# Nanobody designs against the ribosomal silencing factor RsfS

The target is the ribosomal silencing factor RsfS from Burkholderiales.

Target sequence: MSRKPNTLDLAKLEAIIIDALDDMKAQDITVLNTESLTDEFDRVIIASATSNRQTRGAANNVHEKVKENGGDVLSTEGEDTGEWVLVDCGDIVVHIMQAQIRAYYNLEELWDPSR

Starting nanobody, numbered sequentially along the chain: QVQLQESGGGLVQAGGSLRLSCAASGRNVGRIALGWFRQAPGKEREFVAAVRGIDGNTYNADSVKGRFTISRDNAKNTVSLQMNSLKPEDTAVYYCAAALFPIVTPSFFSYWGQGTQVTVSS

In silico complex, binder last:
Amino acid sequence: MSRKPNTLDLAKLEAIIIDALDDMKAQDITVLNTESLTDEFDRVIIASATSNRQTRGAANNVHEKVKENGGDVLSTEGEDTGEWVLVDCGDIVVHIMQAQIRAYYNLEELWDPSR
Amino acid sequence: QVQLQESGGGLVQAGGSLRLSCAASGRNVGRIALGWFRQAPGKEREFVAAVRGIDGNTYNADSVKGRFTISRDNAKNTVSLQMNSLKPEDTAVYYCAAALFPIVTPSFFSYWGQGTQVTVSS
Repeated sequence: MSRKPNTLDLAKLEAIIIDALDDMKAQDITVLNTESLTDEFDRVIIASATSNRQTRGAANNVHEKVKENGGDVLSTEGEDTGEWVLVDCGDIVVHIMQAQIRAYYNLEELWDPSR
Repeated sequence: QVQLQESGGGLVQAGGSLRLSCAASGRNVGRIALGWFRQAPGKEREFVAAVRGIDGNTYNADSVKGRFTISRDNAKNTVSLQMNSLKPEDTAVYYCAAALFPIVTPSFFSYWGQGTQVTVSS
């Protein structure tokens, strides 16, 4: 089962997502270029939040801003708990995580091309 | 890049058992979710079971709950599916799969084996 690319240009999509995360005061925003690691997406964006409410709010703002700009959001996962919310934007997969959850799963180790 | 190789498929009578195995190799195979999907002729591929790499939690589709058990050997990077009380509707090609993240969401399973045929005769 293949994931669909976003209708927005990659650089524009990335900028929209980063702005949406920054508007919600997400911290430690990291962008990983995954083009050399997989054909399924081009970027992973990881951001930290301090509460379940901030995690959900940041994820919702990413969702809203991408759609407002004509882009696609394929799915959102993890909203029930708010410890880790994933927003699948096709070419870019966004992870918003409370800091202890982020440290435990260490997605950077999975998707950092220098590793 | 993850490479997956299934084994253990075959023909079995209804009520019988079969054990599938999948050898996984490649980047971060110990940290990502591994699982099984199946596809019967003319149907969409469906999730069967998965196990996460970090905490070992297992997840089963309702249709196989209580009959199939997924297990993982991290030292050998293998995942196995013990299939008991098999029914003719379990007939399908079974695919080993690996996810892009340490989560079991079906849309993130992107690495696939070649598949192994399981046929359950009535």

All structures and binding outcomes described here come from computation, and none has been measured.

## Positions across the binding loops

The first design, R27Y/L100V, is predicted to bind worse than the starting nanobody, which remains the incumbent. It replaces a positive CDR1 side chain with an aromatic ring and shortens a CDR3 leucine. The model places neither sequence on the target with confidence, so contacts cannot explain the difference.

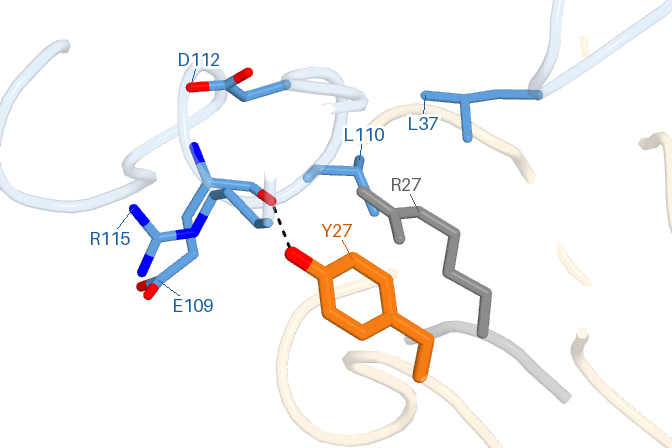
R27Y near target L37, E109, L110, D112 and R115, with the old side chain in gray, the new one in orange and target residues in blue. These views use one predicted model apiece and draw its polar contacts as dashes; a bond that most other predictions lack is treated as absent in the text.

R27W, a single change, is also inferior by the score and is dropped. The larger ring leaves the nanobody's placement as uncertain as before, and nothing so far argues for an aromatic residue here.

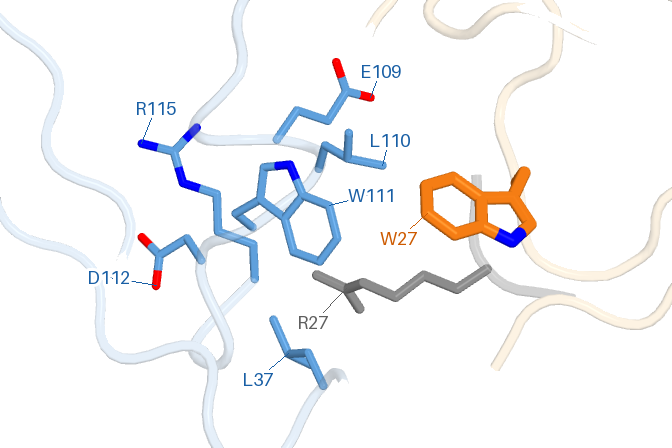
R27W with target L37, E109, L110, W111, D112 and R115.

With I54L/S110N the nanobody is more likely to bind, by the model, and this design becomes the incumbent. A defined pose now emerges. Binder L54, in CDR2, rests against the target's helical Y104 and Y105, while binder N110, in CDR3, hydrogen-bonds to E40 in a target loop. Leucine suits the faces of aromatic rings and an amide can donate to a carboxylate, but the two contributions cannot be separated.

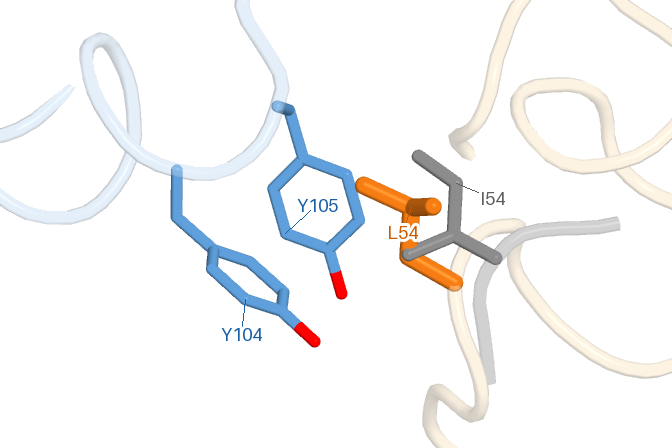
I54L beside target Y104 and Y105.

## The target's helical face and the region around W84

R31Y/P106T is predicted to bind far worse and is set aside. In the incumbent, CDR1 residue R31 hydrogen-bonds to the backbone of target Y105 and lies along target E109 and L110, whereas CDR3 residue P106 only grazes target E77. The new design has no reliable pose. Loss of arginine's long, flexible donor could be responsible, as could loss of proline's restraint on the loop.

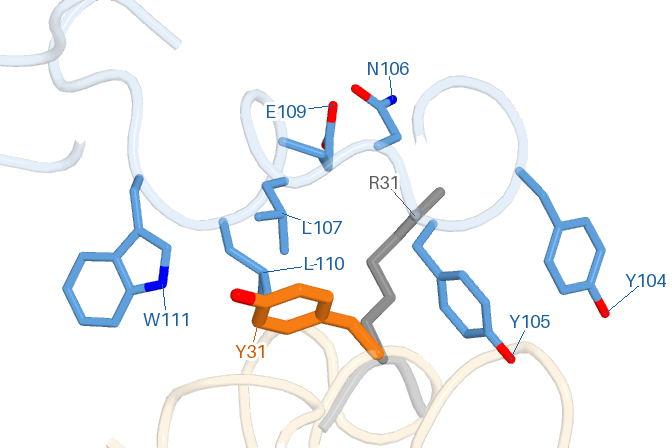
R31Y, laid onto the earlier design's pose, with target Y104, Y105, E109 and L110.

The CDR3 change I103L is superior by the score and is carried forward. Isoleucine contacts target W84 alone, while leucine, which branches farther from the backbone, also reaches L86 on the target's sheet. Elsewhere, binder N28 gains a hydrogen bond to the backbone of target E109, and binder R52 a salt bridge to target E83. A better fit on this hydrophobic surface plausibly helps to seat the other loops.

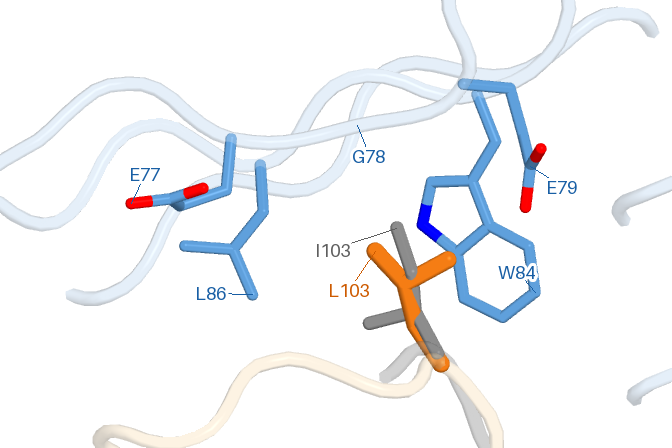
I103L with target E77, W84 and L86.

## CDR2 and the target's acidic residues

Y59I leaves the nanobody much less likely to bind, by the model, and is not kept. The CDR2 tyrosine hydrogen-bonds to target E79, but isoleucine has no hydroxyl and makes no lasting contact. Binder R52 also loses its salt bridges to target E79 and E83, and binder N28 its bond to target E109. The tyrosine thus appears to support a wider polar network.

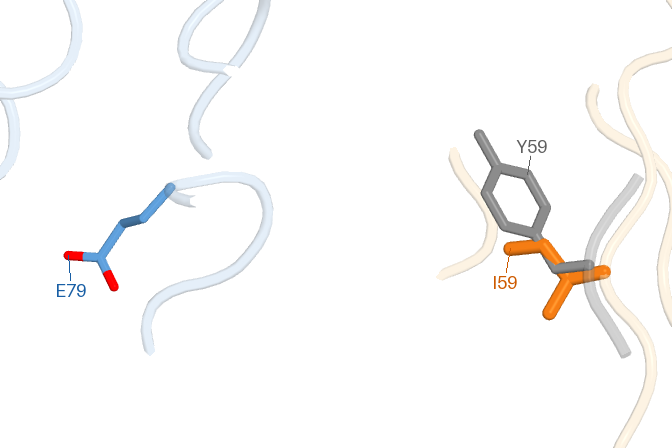
Y59I near target E79.

By the score, R52L/N110H is far inferior to the incumbent, which stands. Binder R52 pairs with target E79 and E83 and hydrogen-bonds to target Y105, while a short, neutral leucine stays out of steady contact. Binder H110 merely brushes target R3 and E40, without the asparagine's hydrogen bond. The pose moves, separating binder Y59 from target E79 and binder F108 from target R3 and F41. The lost charge is a likely cause, although it is not isolated here.

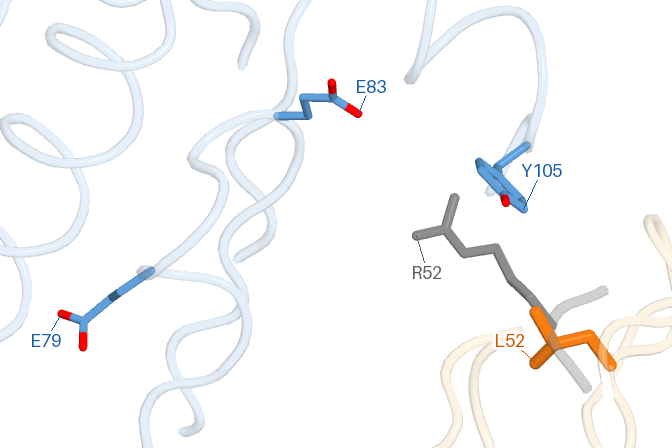
R52L with target E79, E83 and Y105.

The pair Y59H/F108G is predicted to bind much worse and is discarded, as the model can no longer place it with confidence. Histidine shortens the side chain that reaches target E79. Glycine removes a CDR3 ring that covers target F41, L86 and V93 and touches R3 and D88. Stripping that much hydrophobic contact is probably costly, but position 59 has already proved sensitive on its own.

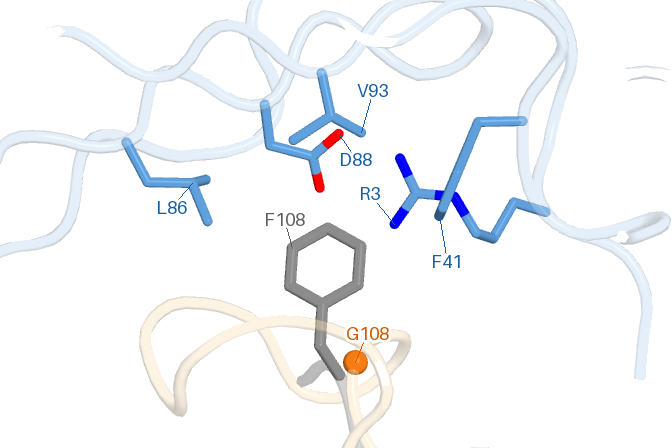
F108G, laid onto the earlier design's pose, with target R3, F41, L86, D88 and V93.

## CDR3 and the hydrophobic surface around target F41 and W111

L100I is far inferior by the score, so leucine stays. In CDR3, L100 nestles against target E40, F41 and W111, and its backbone hydrogen-bonds to W111. With isoleucine, no dependable pose remains. Because the two residues are isomers, the result points to shape: a branch next to the backbone may crowd the site or disturb that bond.

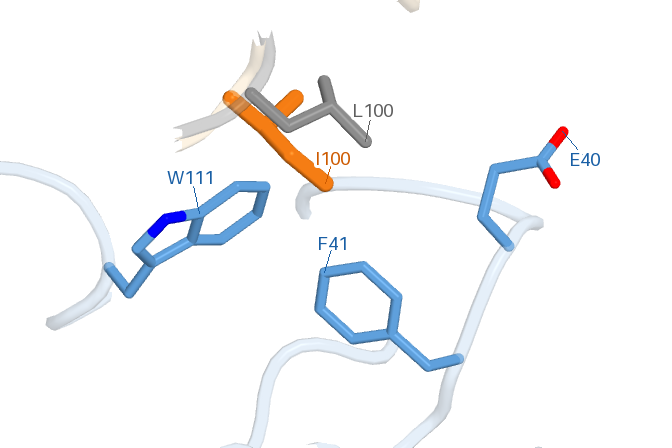
L100I with target E40, F41 and W111.

For L54V/L100F, the model finds binding much less likely, and neither change is retained. Valine shortens the binder side chain lying on target Y104 and Y105, while phenylalanine brings a rigid ring to the site by target F41 and W111. The pose becomes uncertain. Either change could be at fault, though a close fit around L100 would agree with the previous design.

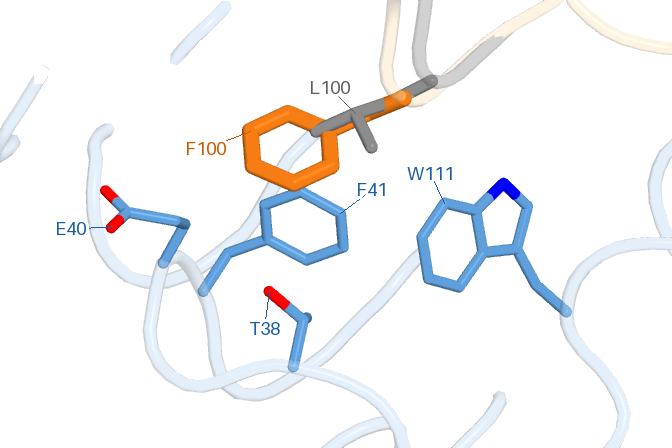
L100F with target T38, E40, F41 and W111.

F101G is predicted to bind far worse and is rejected. The binder's F101 sits among target F41, V44, L86, V93, H95 and W111, a largely nonpolar pocket formed where sheet, loop and helix meet. Glycine offers nothing to fill it and makes CDR3 more flexible, which may be why the design lacks a settled pose.

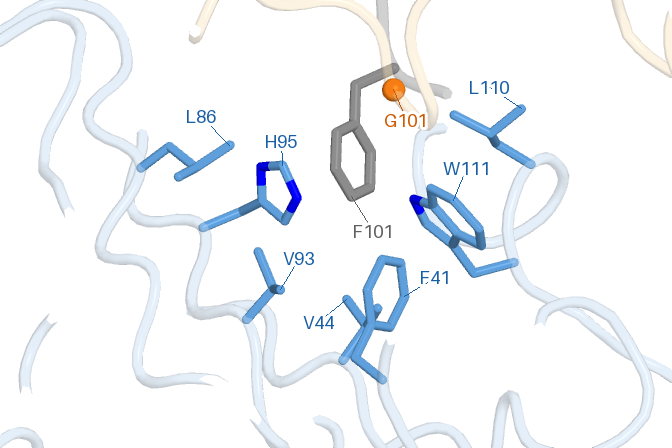
F101G with target F41, V44, L86, V93, H95 and W111.

The double change P102K/T105D is much less likely to bind, by the model, and the incumbent holds. Binder P102 fits against target W84, Y105, L107 and L110, and binder T105 lies against target E77. The new design cannot be positioned reliably. Both changes look chemically unfavorable, since lysine puts a charge among hydrophobic residues and aspartate puts one acid beside another.

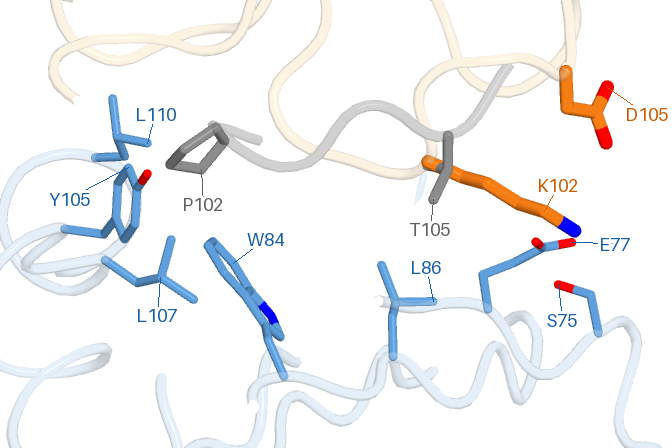
P102K/T105D, laid onto the earlier design's pose, with target E77, W84, Y105, L107 and L110.

F101Y proves far inferior by the score and is abandoned. Adding just a hydroxyl to the binder ring between target F41, V93 and W111 is enough to cost the model its confidence in the pose. The pocket presumably lacks either room or a suitable partner for that polar group.

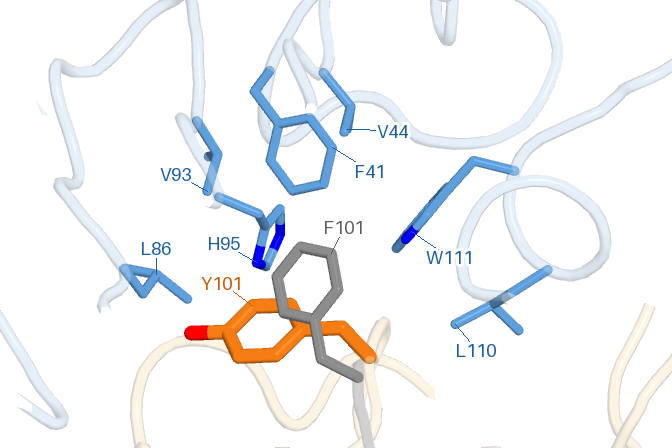
F101Y with target F41, V44, L86, V93, H95 and W111.

## The flanks of the hydrophobic surface

I32V/L103F is predicted to bind much worse, and is not taken forward. Binder I32, in CDR1, touches target L110, and binder L103 spans target W84 and L86. After the changes the placement is unresolved. Valine may be too short at one site, or phenylalanine too bulky at the other.

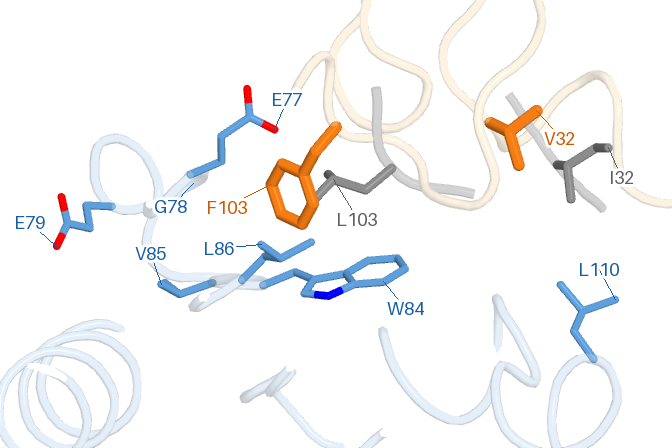
L103F/I32V with target E77, W84, L86 and L110.

I32L/S107R is predicted to bind far better and becomes the incumbent. Binder L32 keeps the contact with target L110. In CDR3, where S107 has no persistent partner, arginine extends along target L74, forms a salt bridge with D88 and hydrogen-bonds to the backbone of G90. These contacts suggest that arginine supplies much of the gain, although neither change is tested alone.

The surrounding interface also adjusts. Binder R52 exchanges target E79 and E83 for E77, the backbone of binder G53 bonds to target Y105, and binder L103 reaches target E77. Binder N28 gives up its bond to target E109.

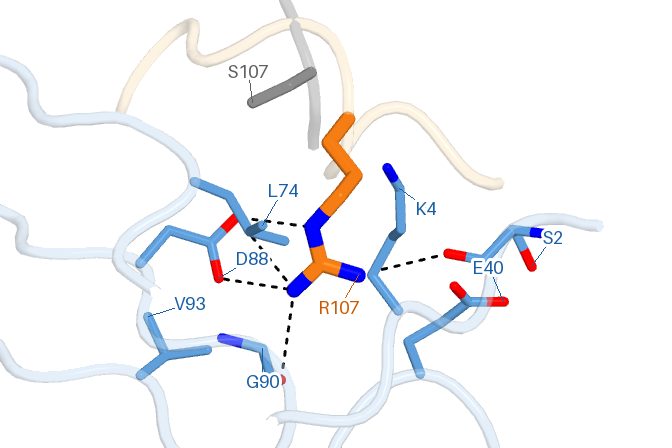
S107R with target L74, D88 and G90.

## The central pocket and target E77

With F101V, binding is much less likely, by the model, and phenylalanine is retained. The binder's ring contacts target F41, V44, V93, H95 and W111, of which valine reaches only W111. Binder R27 also comes close to the like-charged target R115. Taken with the glycine and tyrosine designs, this suggests that the pocket needs a side chain both large and nonpolar.

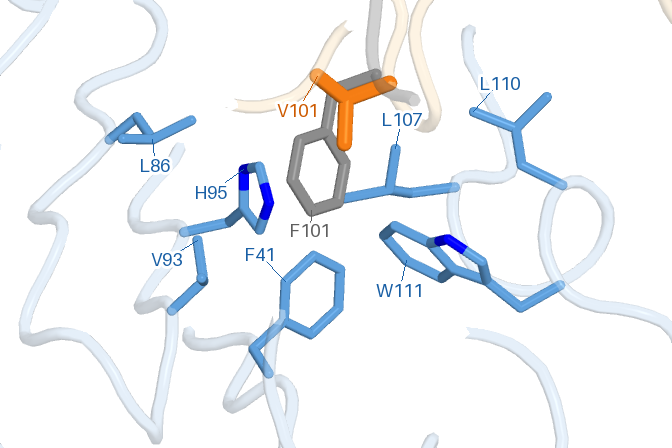
F101V with target F41, V93, H95 and W111.

R52W is far inferior by the score and is not adopted. Tryptophan settles against target W84 and Y105 but forfeits the salt bridge to target E77. Binder L103 and the backbone of binder V104 also lose E77, and binder G53 loses its bond to target Y105. New hydrogen bonds, from binder R27 to the target R115 backbone and from binder N110 to target E40, apparently do not compensate. As with leucine, a hydrophobic residue seems a poor substitute for this charge.

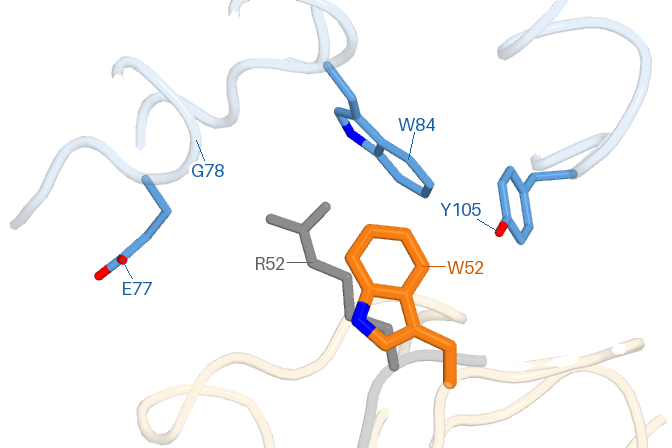
R52W with target E77, W84 and Y105.

The model predicts that P102A/T105L binds far worse, leaving the incumbent in place. Binder A102 still touches target W84 and Y105 but misses L107. Binder T105 hydrogen-bonds to target E77 through both backbone and side chain, whereas leucine only leans on target E77 and L86. Binder R107 also slips off target L74. Lost hydrogen bonds and a less rigid loop could each contribute.

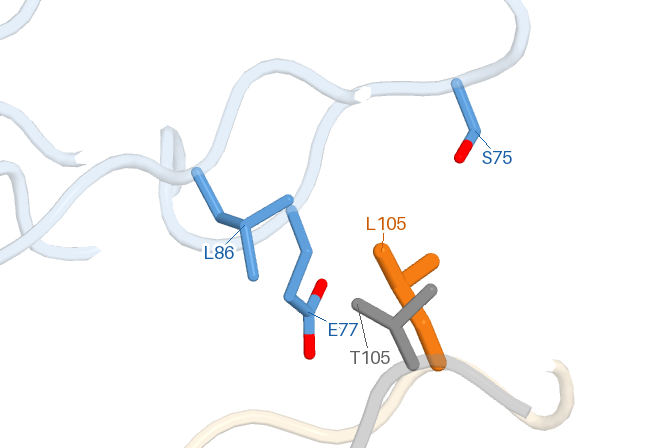
T105L with target S75, E77 and L86.

## The resulting interface

The best design carries I32L/I54L/I103L/S107R/S110N. It has a confidently modelled interface and is predicted to bind far better than the starting nanobody.

Final sequence: QVQLQESGGGLVQAGGSLRLSCAASGRNVGRLALGWFRQAPGKEREFVAAVRGLDGNTYNADSVKGRFTISRDNAKNTVSLQMNSLKPEDTAVYYCAAALFPLVTPRFFNYWGQGTQVTVSS

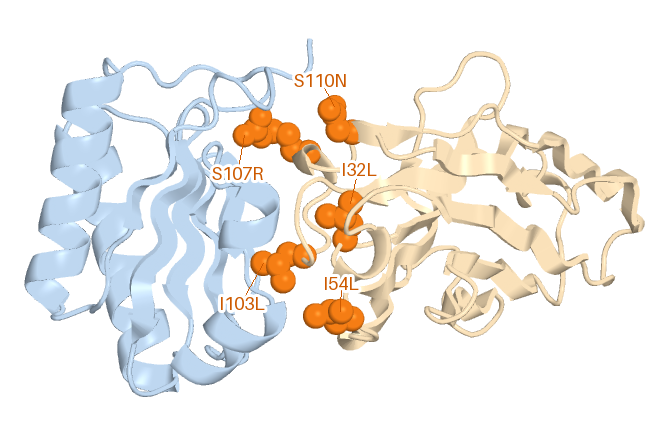
The final complex, with the target in pale blue, the binder in pale orange and side chains that differ from the start as orange spheres.

The predictions favor a binder whose CDR3 fits the target's hydrophobic surface closely. The clearest preferences are phenylalanine at binder position 101, in the pocket lined by target F41, V44, V93, H95 and W111, and leucine at binder positions 100 and 103, against target F41 and W111 and target W84 and L86 respectively. Binder P102 and F108 extend this core, while binder L32 and L54 cover target L110, Y104 and Y105, though the evidence for these four comes from paired changes.

Around the core, the model favors polar partners for the target's acids and backbone. Binder R52 and T105 engage target E77, binder R107 meets target D88 and G90, and binder R31 bonds to the backbone of target Y104 and Y105. Binder Y59 is worth preserving on the evidence of the earlier pose, although neither it nor N110 is among the final contacts.

The predictions argue against shrinking or hydroxylating binder F101, branching position 100 next to the backbone, and making R52 hydrophobic. Less directly, they also disfavor a charge at binder position 102 and an acidic or purely nonpolar side chain at 105.